Student: The target is a DUF6876 domain-containing protein from Methylotenera sp., with this sequence: MTLQEDLKQFTGTEHWHPFWLGTMHYTDGVKHFANTAGAYWFLDIVGTEVAELQADNPFISVELTVKDMKANIKATDGNGNTLWTRYIEFTDCPDGVYSFYLIDKVFLLTSEY

The starting nanobody is: QVQLVETGGGLVQTGGSLRLSCKASGRTSGIAWYGWFRQAPGKERDFVAKISSYLGRTTYADSVKGRFTISRDNASNMVYLLMNNLKPEDTAVYYCAAGTTPFRGLNEPKTFAYWGQGTQVTVSS

A model of the two together, with the target as the first chain:
């Protein structure tokens, strides 16, 4: 089972994990992603740079694209407008496209909404 | 800060149809789900259906699947519950609800912060 297939099995969360800065919470599914992919750096970026956008944007779609040890992070509103992007020069996160929502300061997998 | 007002309740015969409406007003921008619950006399408030505000995804209680349809008009902030093939067991006060908790799998009343006054639906034999 690929990591992307594994993530689709999460439909909600038992625990609300606080981000250390207090700007958001994240789900068991997001925690599972961060642990499995070695991607807590991604949560740090979302919690420090994307979460502040929530005040003006109640629904944010976040996409992490990983290819050949490089990544792009793109945050959009629900209307396809780009809110924020960032390029990551190096990561050992597995190749793939990983999709998330940030809703009411909760960072969750798309399967959980 | 979110106000919900239900309309459309009434008396209907078994096998009939009824459409409930809920007008949402106020600070609705943070609402992740709109839903319908119902409460029969002497019973707890039970989940009926919900629709996600941002994506239009729907979830139904098993007892109403195939008979009830929840929908939403984003422009008017109206939430509807179309109830077909009504049964006496559907008799209850129906409540519109709204919540900021985004999770698809959480259908308990406590996950909804805002409630309407309720509208009575009575299904006669």

Tutor: Every structure and binding effect we discuss is a computational prediction, not a measurement.

Student: Numbering sequentially along each chain, what does the binder edit Pro102→Val in CDR3 do?

Tutor: Predicted binding is weaker, so the starting design remains our baseline. Valine lies against target Ile103, Leu108 and Tyr113, just as proline does, but neighbouring binder Thr101 loses its contact with target Trp16. Proline's ring restricts the backbone, so it may help shape the loop as well as supply a nonpolar surface.

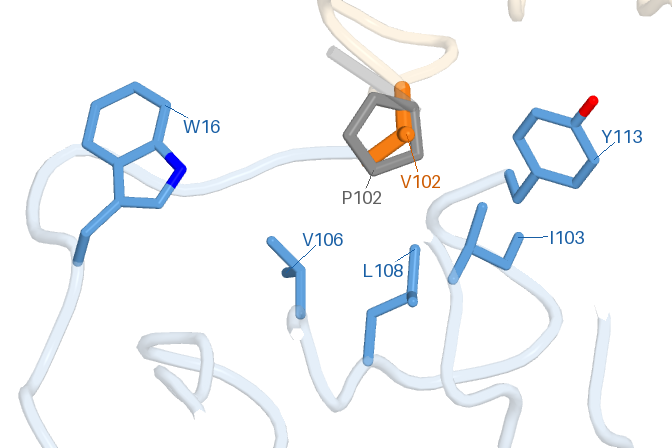
Pro102→Val is shown with the old side chain gray, the new one orange, and target Trp16, Ile103, Val106, Leu108 and Tyr113 blue. Each close-up shows one of several predicted models, with close polar atoms joined by dashes; a bond that most other predictions lack is treated as absent in the text.

Student: What about Arg104→Gly, further along CDR3?

Tutor: This candidate is predicted to bind far more weakly and is dropped. Binder Arg104 makes a backbone-to-backbone hydrogen bond with target Glu112 and rests against target Tyr113. With glycine, the complex cannot be modelled reliably. Removing the side chain and loosening the backbone could both contribute.

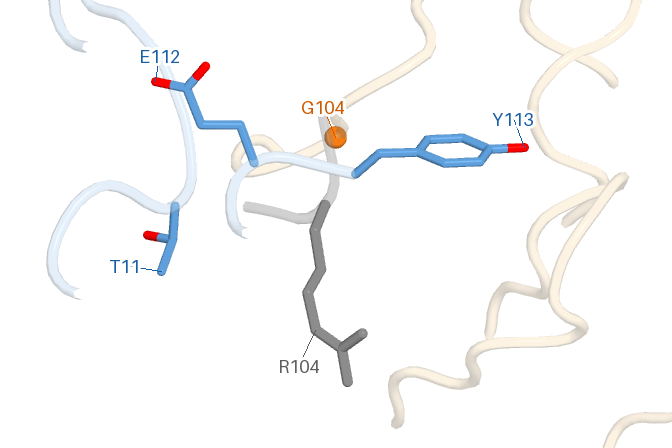
Arg104→Gly is overlaid on the baseline pose, beside target Thr11, Glu112 and Tyr113.

Student: How does Ser53→Gly in CDR2 fare?

Tutor: It is expected to reduce affinity, so serine stays. Either residue only grazes target Tyr113, while in another loop binder Phe103 loses contact with target Gly12. The local contacts don't explain the result, though glycine's flexibility might.

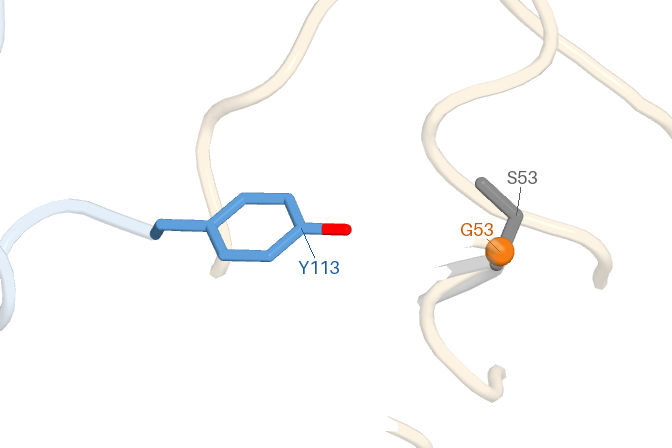
Ser53→Gly is shown with target Tyr113.

Student: And next door, Ser52→Pro?

Tutor: That edit is predicted to be very damaging and is not kept. Binder Ser52 sits against target Tyr113, and the proline candidate has no dependable placement on the target. Proline removes the hydroxyl and the backbone NH and constrains the chain, which may distort this part of CDR2.

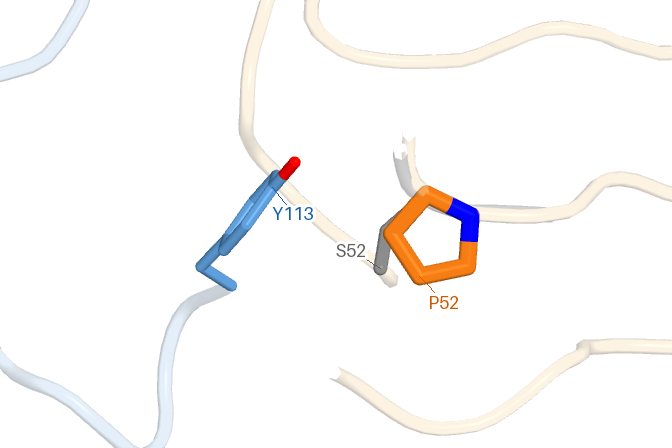
Ser52→Pro is superimposed on the baseline pose near target Tyr113.

Student: What happens with Ser53→Arg?

Tutor: Predicted binding is much weaker, and the baseline is unchanged. Serine makes only glancing contact with target Tyr113, yet with arginine the binding arrangement becomes uncertain. A long, positively charged side chain may be hard to accommodate here.

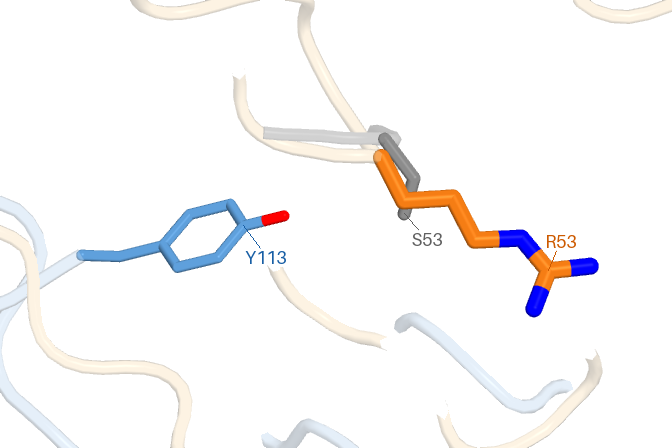
Ser53→Arg appears beside target Tyr113.

Student: Back in CDR3, what does Gly105→His do?

Tutor: It is expected to enhance affinity, and this candidate becomes the baseline. Glycine scarcely reaches target Thr11, whereas histidine hydrogen-bonds to that residue's backbone and lies against target Gly12. Binder Phe103 gives up its own contact with that glycine. A ring that can both pack and hydrogen-bond seems to suit this target loop, where backbone groups are accessible.

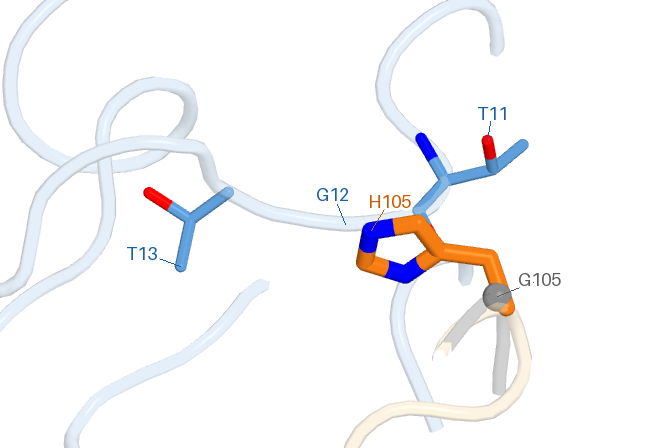
Gly105→His is shown with target Thr11, Gly12 and Thr13.

Student: With His105 in place, what about Ala32→Asp in CDR1?

Tutor: A large loss of affinity is predicted, so alanine is retained. Binder Ala32 hydrogen-bonds through its backbone to target Tyr113, and the aspartate candidate yields no trustworthy complex. A backbone bond brings the residue close to the target, where a larger, charged side chain may fit poorly. Since Tyr113 ends the target chain, repulsion from its terminal carboxylate is also possible.

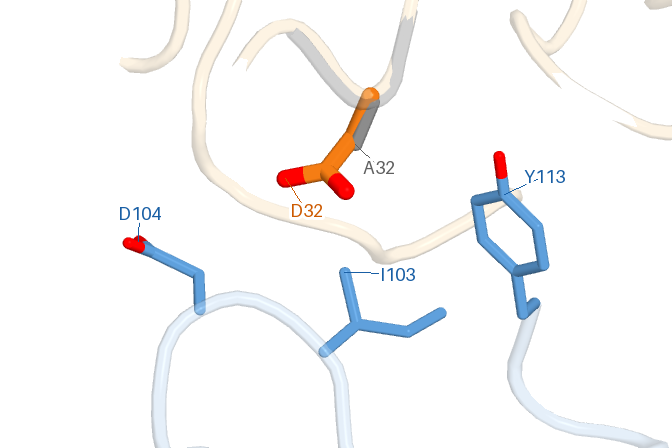
Ala32→Asp is laid over the baseline pose, with target Ile103, Asp104 and Tyr113.

Student: And Trp33→Leu, in the same loop?

Tutor: The candidate is predicted to bind much more weakly and is set aside. Binder Trp33 presses against target Tyr113, but where leucine would sit is unclear. Leucine is also hydrophobic, so tryptophan's size or broad aromatic face is probably what matters.

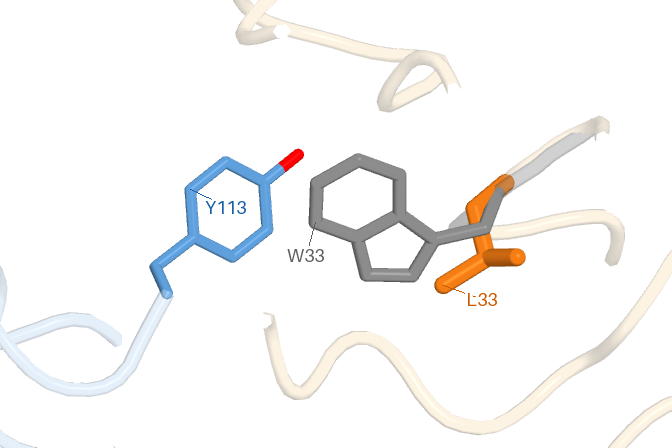
Trp33→Leu is drawn next to target Tyr113.

Student: What does Phe103→Leu in CDR3 do?

Tutor: Predicted binding is much stronger, and the edit joins His105 in the baseline. Phenylalanine contacts target Thr13, Trp16, Thr27, Val106 and Leu108, and of these leucine keeps only Thr13 and Trp16. However, binder Tyr54 now reaches target Ile103, and binder Pro102 reaches target Val106. The smaller hydrophobic side chain may let the surrounding loops settle more snugly. Judging this residue by its own contacts alone would mislead you.

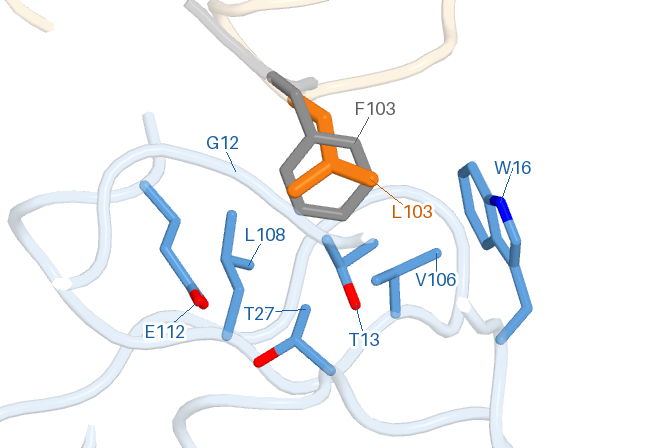
Phe103→Leu is shown among target Gly12, Thr13, Trp16, Thr27, Val106, Leu108 and Glu112.

Student: How about Tyr54→Met in CDR2?

Tutor: It is expected to reduce affinity sharply, so tyrosine stays. Binder Tyr54 nestles against target Pro58, Phe59, Ile103 and Tyr113, and its backbone hydrogen-bonds to that last residue. The methionine candidate cannot be placed with confidence. A flexible chain is plausibly a poor substitute for a flat ring against proline and aromatic side chains.

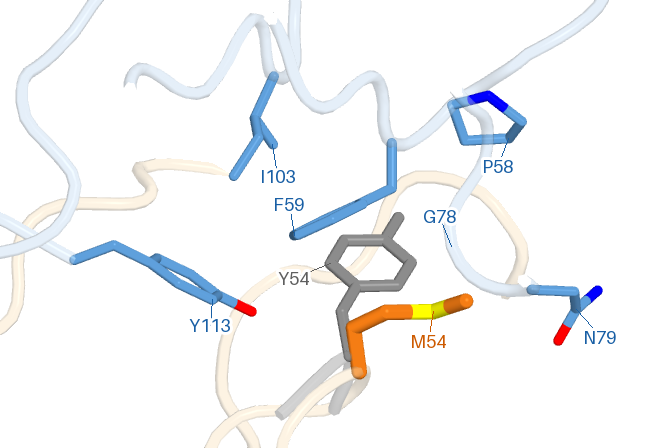
Tyr54→Met is shown with target Pro58, Phe59, Gly78, Asn79, Ile103 and Tyr113.

Student: What is the prediction for Ser53→Lys?

Tutor: Far weaker binding is expected, and the edit is discarded. Lysine, like serine, only brushes target Tyr113, so the contacts offer no explanation. Together with the arginine result, it suggests that length or positive charge is unwelcome here.

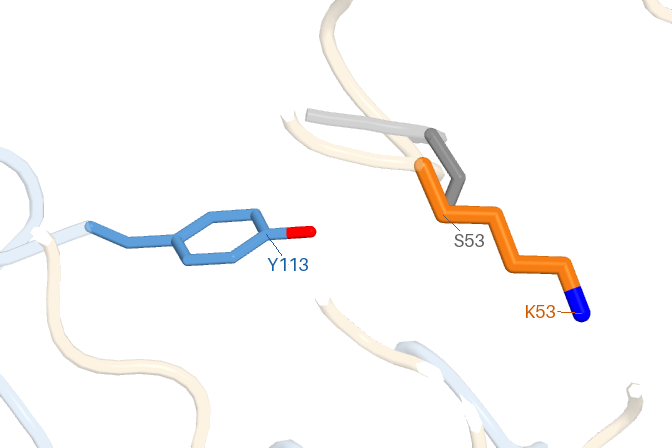
Ser53→Lys is drawn with target Tyr113.

Student: And Tyr54→Asn?

Tutor: This is predicted to be severely damaging, and the baseline stands. No reliable bound structure emerges, so the new contacts are unknown. Short, polar asparagine probably cannot cover the nonpolar patch that tyrosine occupies at target Pro58, Phe59 and Ile103.

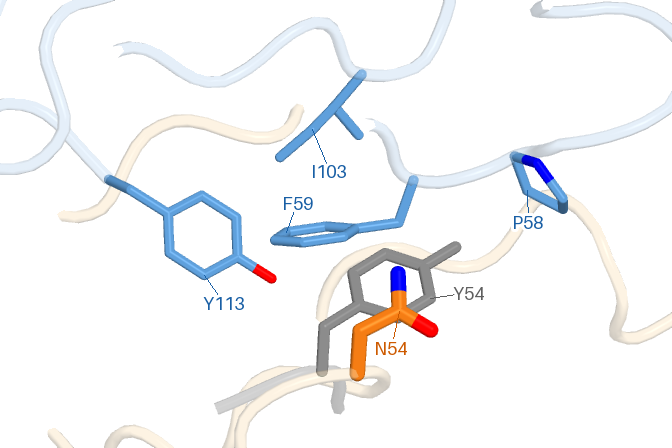
Tyr54→Asn appears with target Pro58, Phe59, Ile103 and Tyr113.

Student: What comes of Thr101→Leu in CDR3?

Tutor: The prediction is for much weaker binding, so threonine remains. Binder Thr101 leans on target Trp16, whereas leucine finds no consistent partner on the target. A new hydrogen bond from binder Arg57 to target Tyr101 does not compensate. Threonine's compact shape may matter more here than added hydrophobicity.

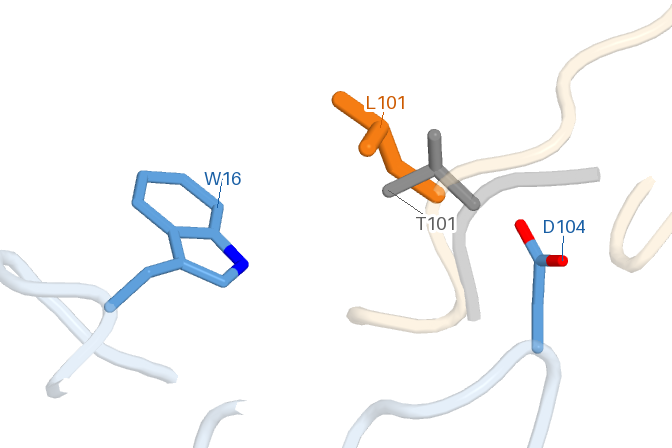
Thr101→Leu is shown with target Trp16 and Asp104.

Student: What about Leu55→Ile in CDR2?

Tutor: This candidate is predicted to bind more tightly and becomes the baseline, still carrying Leu103 and His105. Isoleucine keeps leucine's contacts with target Tyr101 and Tyr113 but loses target Phe59. Meanwhile, binder Ala32 and Arg57 gain packing against target Tyr113, and the backbone of binder Ser53 gains a hydrogen bond to it. Moving the side chain's branch nearer the backbone may let the binder close more fully around that tyrosine.

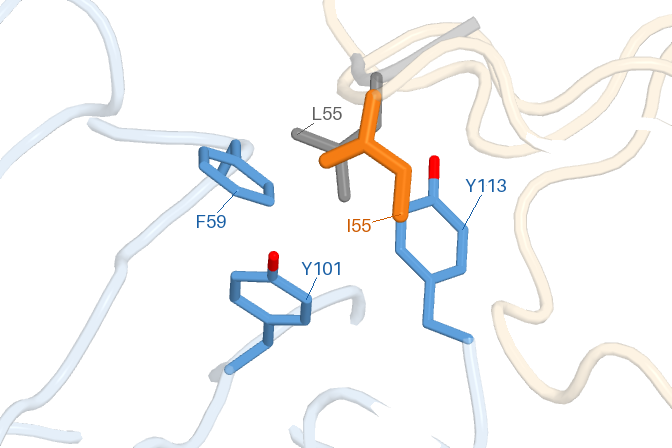
Leu55→Ile is drawn with target Phe59, Tyr101 and Tyr113.

Student: How does Pro102→Ser compare with that baseline?

Tutor: Its predicted binding is weaker, so proline is kept. Serine still meets target Ile103 and Tyr113 but lacks proline's contacts with target Val106 and Leu108, although binder Leu103 gains one with target Glu112. A small polar side chain seems a poor match for the aliphatic surface of these target strands.

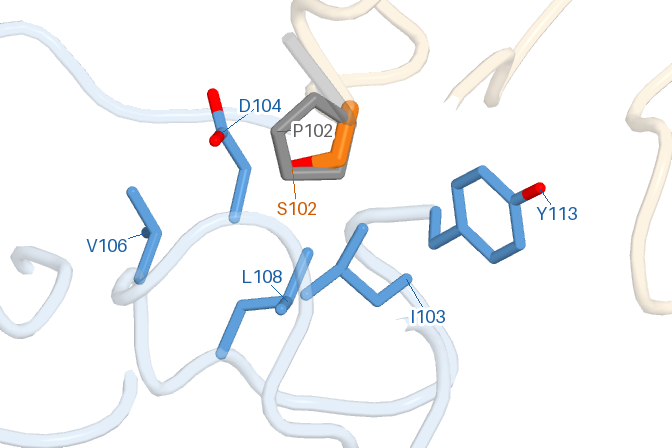
Pro102→Ser is shown with target Ile103, Asp104, Val106, Leu108 and Tyr113.

Student: What does Tyr54→Ile do?

Tutor: It is expected to reduce affinity and is not carried forward. Isoleucine preserves the packing with target Phe59 and Tyr113 and the backbone hydrogen bond, but misses target Pro58 and Ile103. Binder Ala32 also stops packing against target Tyr113, and binder Ile55 against target Tyr101, while binder Thr100 gains a hydrogen bond to target Asp104. A branched hydrophobic residue apparently does only part of the ring's job.

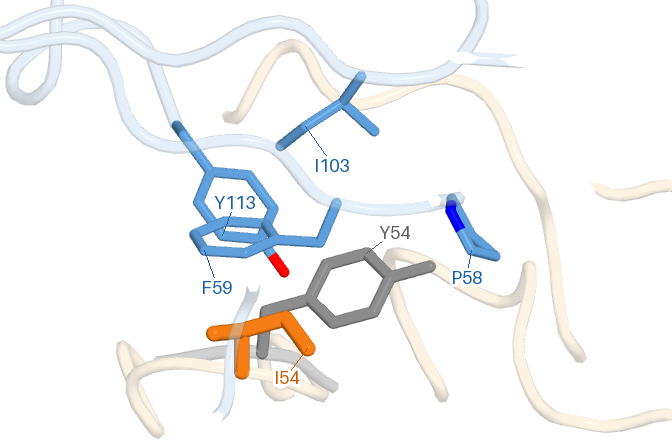
Tyr54→Ile is drawn beside target Pro58, Phe59, Ile103 and Tyr113.

Student: And Arg104→Asn?

Tutor: That candidate is predicted to bind far more weakly, so arginine stays. In the current baseline, binder Arg104 lies along target Thr11, Glu112 and Tyr113, hydrogen-bonds to the backbone of target Ser111, and pairs backbone to backbone with Glu112. Asparagine keeps only that pairing and the Tyr113 contact. Elsewhere, binder Ser53 loses its hydrogen bond to target Tyr113, and binder Pro102 and Leu106 part from target Leu108 and Trp16, respectively. Arginine's reach may help seat the whole interface.

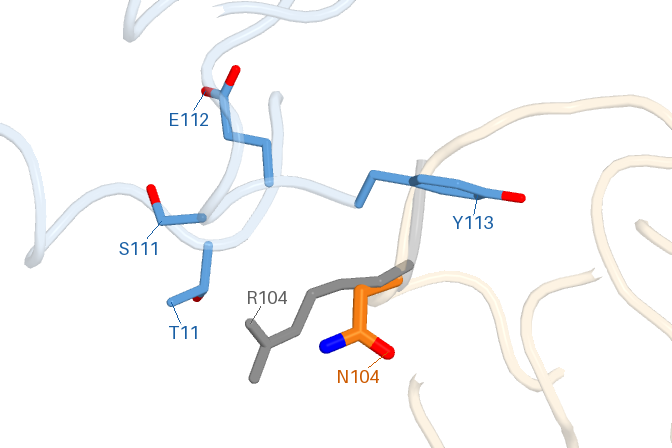
Arg104→Asn is shown with target Thr11, Ser111, Glu112 and Tyr113.

Student: What about Arg104→Tyr?

Tutor: The edit is predicted to be damaging, and the baseline holds. Tyrosine retains the backbone bond with target Glu112 and the contact with target Tyr113, but loses the packing against Thr11 and Glu112 and the bond to Ser111. Binder Arg57 switches a hydrogen bond from the backbone of target Thr110 to that of Ser111. Bulk alone does not seem to replace arginine's flexible stem and hydrogen-bonding tip.

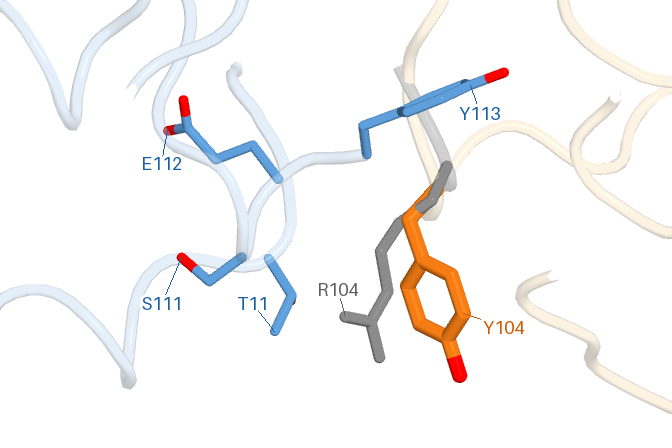
Arg104→Tyr appears beside target Thr11, Ser111, Glu112 and Tyr113.

Student: Which design comes out best overall?

Tutor: The one carrying Leu55→Ile/Phe103→Leu/Gly105→His, with this sequence: QVQLVETGGGLVQTGGSLRLSCKASGRTSGIAWYGWFRQAPGKERDFVAKISSYIGRTTYADSVKGRFTISRDNASNMVYLLMNNLKPEDTAVYYCAAGTTPLRHLNEPKTFAYWGQGTQVTVSS

It is predicted to bind far more tightly than the starting nanobody, and its interface is modelled with confidence. In this complex, binder Leu103 touches target Leu108 as well as Thr13 and Trp16. Binder His105 lies against target Gly12 and Thr13, with its hydrogen bond now going to the backbone of Thr13.

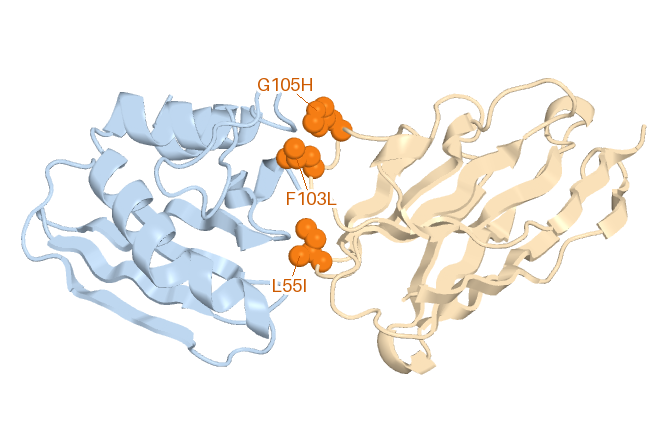
The whole final complex is shown with the target pale blue, the binder pale orange, and the side chains from Leu55→Ile/Phe103→Leu/Gly105→His as orange spheres.

Student: So what does this target want from a binder?

Tutor: The predictions favor enclosing target Tyr113 with all three CDRs. In the binder's CDR1, that means small Ala32 beside aromatic Trp33. In CDR2, it means serines at 52 and 53, isoleucine over leucine at 55, and a tyrosine ring at 54 that also covers target Pro58, Phe59 and Ile103. Binder Arg57 adds hydrogen bonds to the target backbone, though no edit tests its importance.

In CDR3, they favor compact Thr101 against target Trp16, rigid Pro102 on the nonpolar strands, and leucine over phenylalanine at 103. Arg104 and His105 combine packing with hydrogen bonds to the target backbone.

They argue against negative charge at binder position 32, proline at 52, glycine or long basic residues at 53, and leucine at 101. They also disfavor giving up the rings at 33, 54 and 102 or the arginine at 104.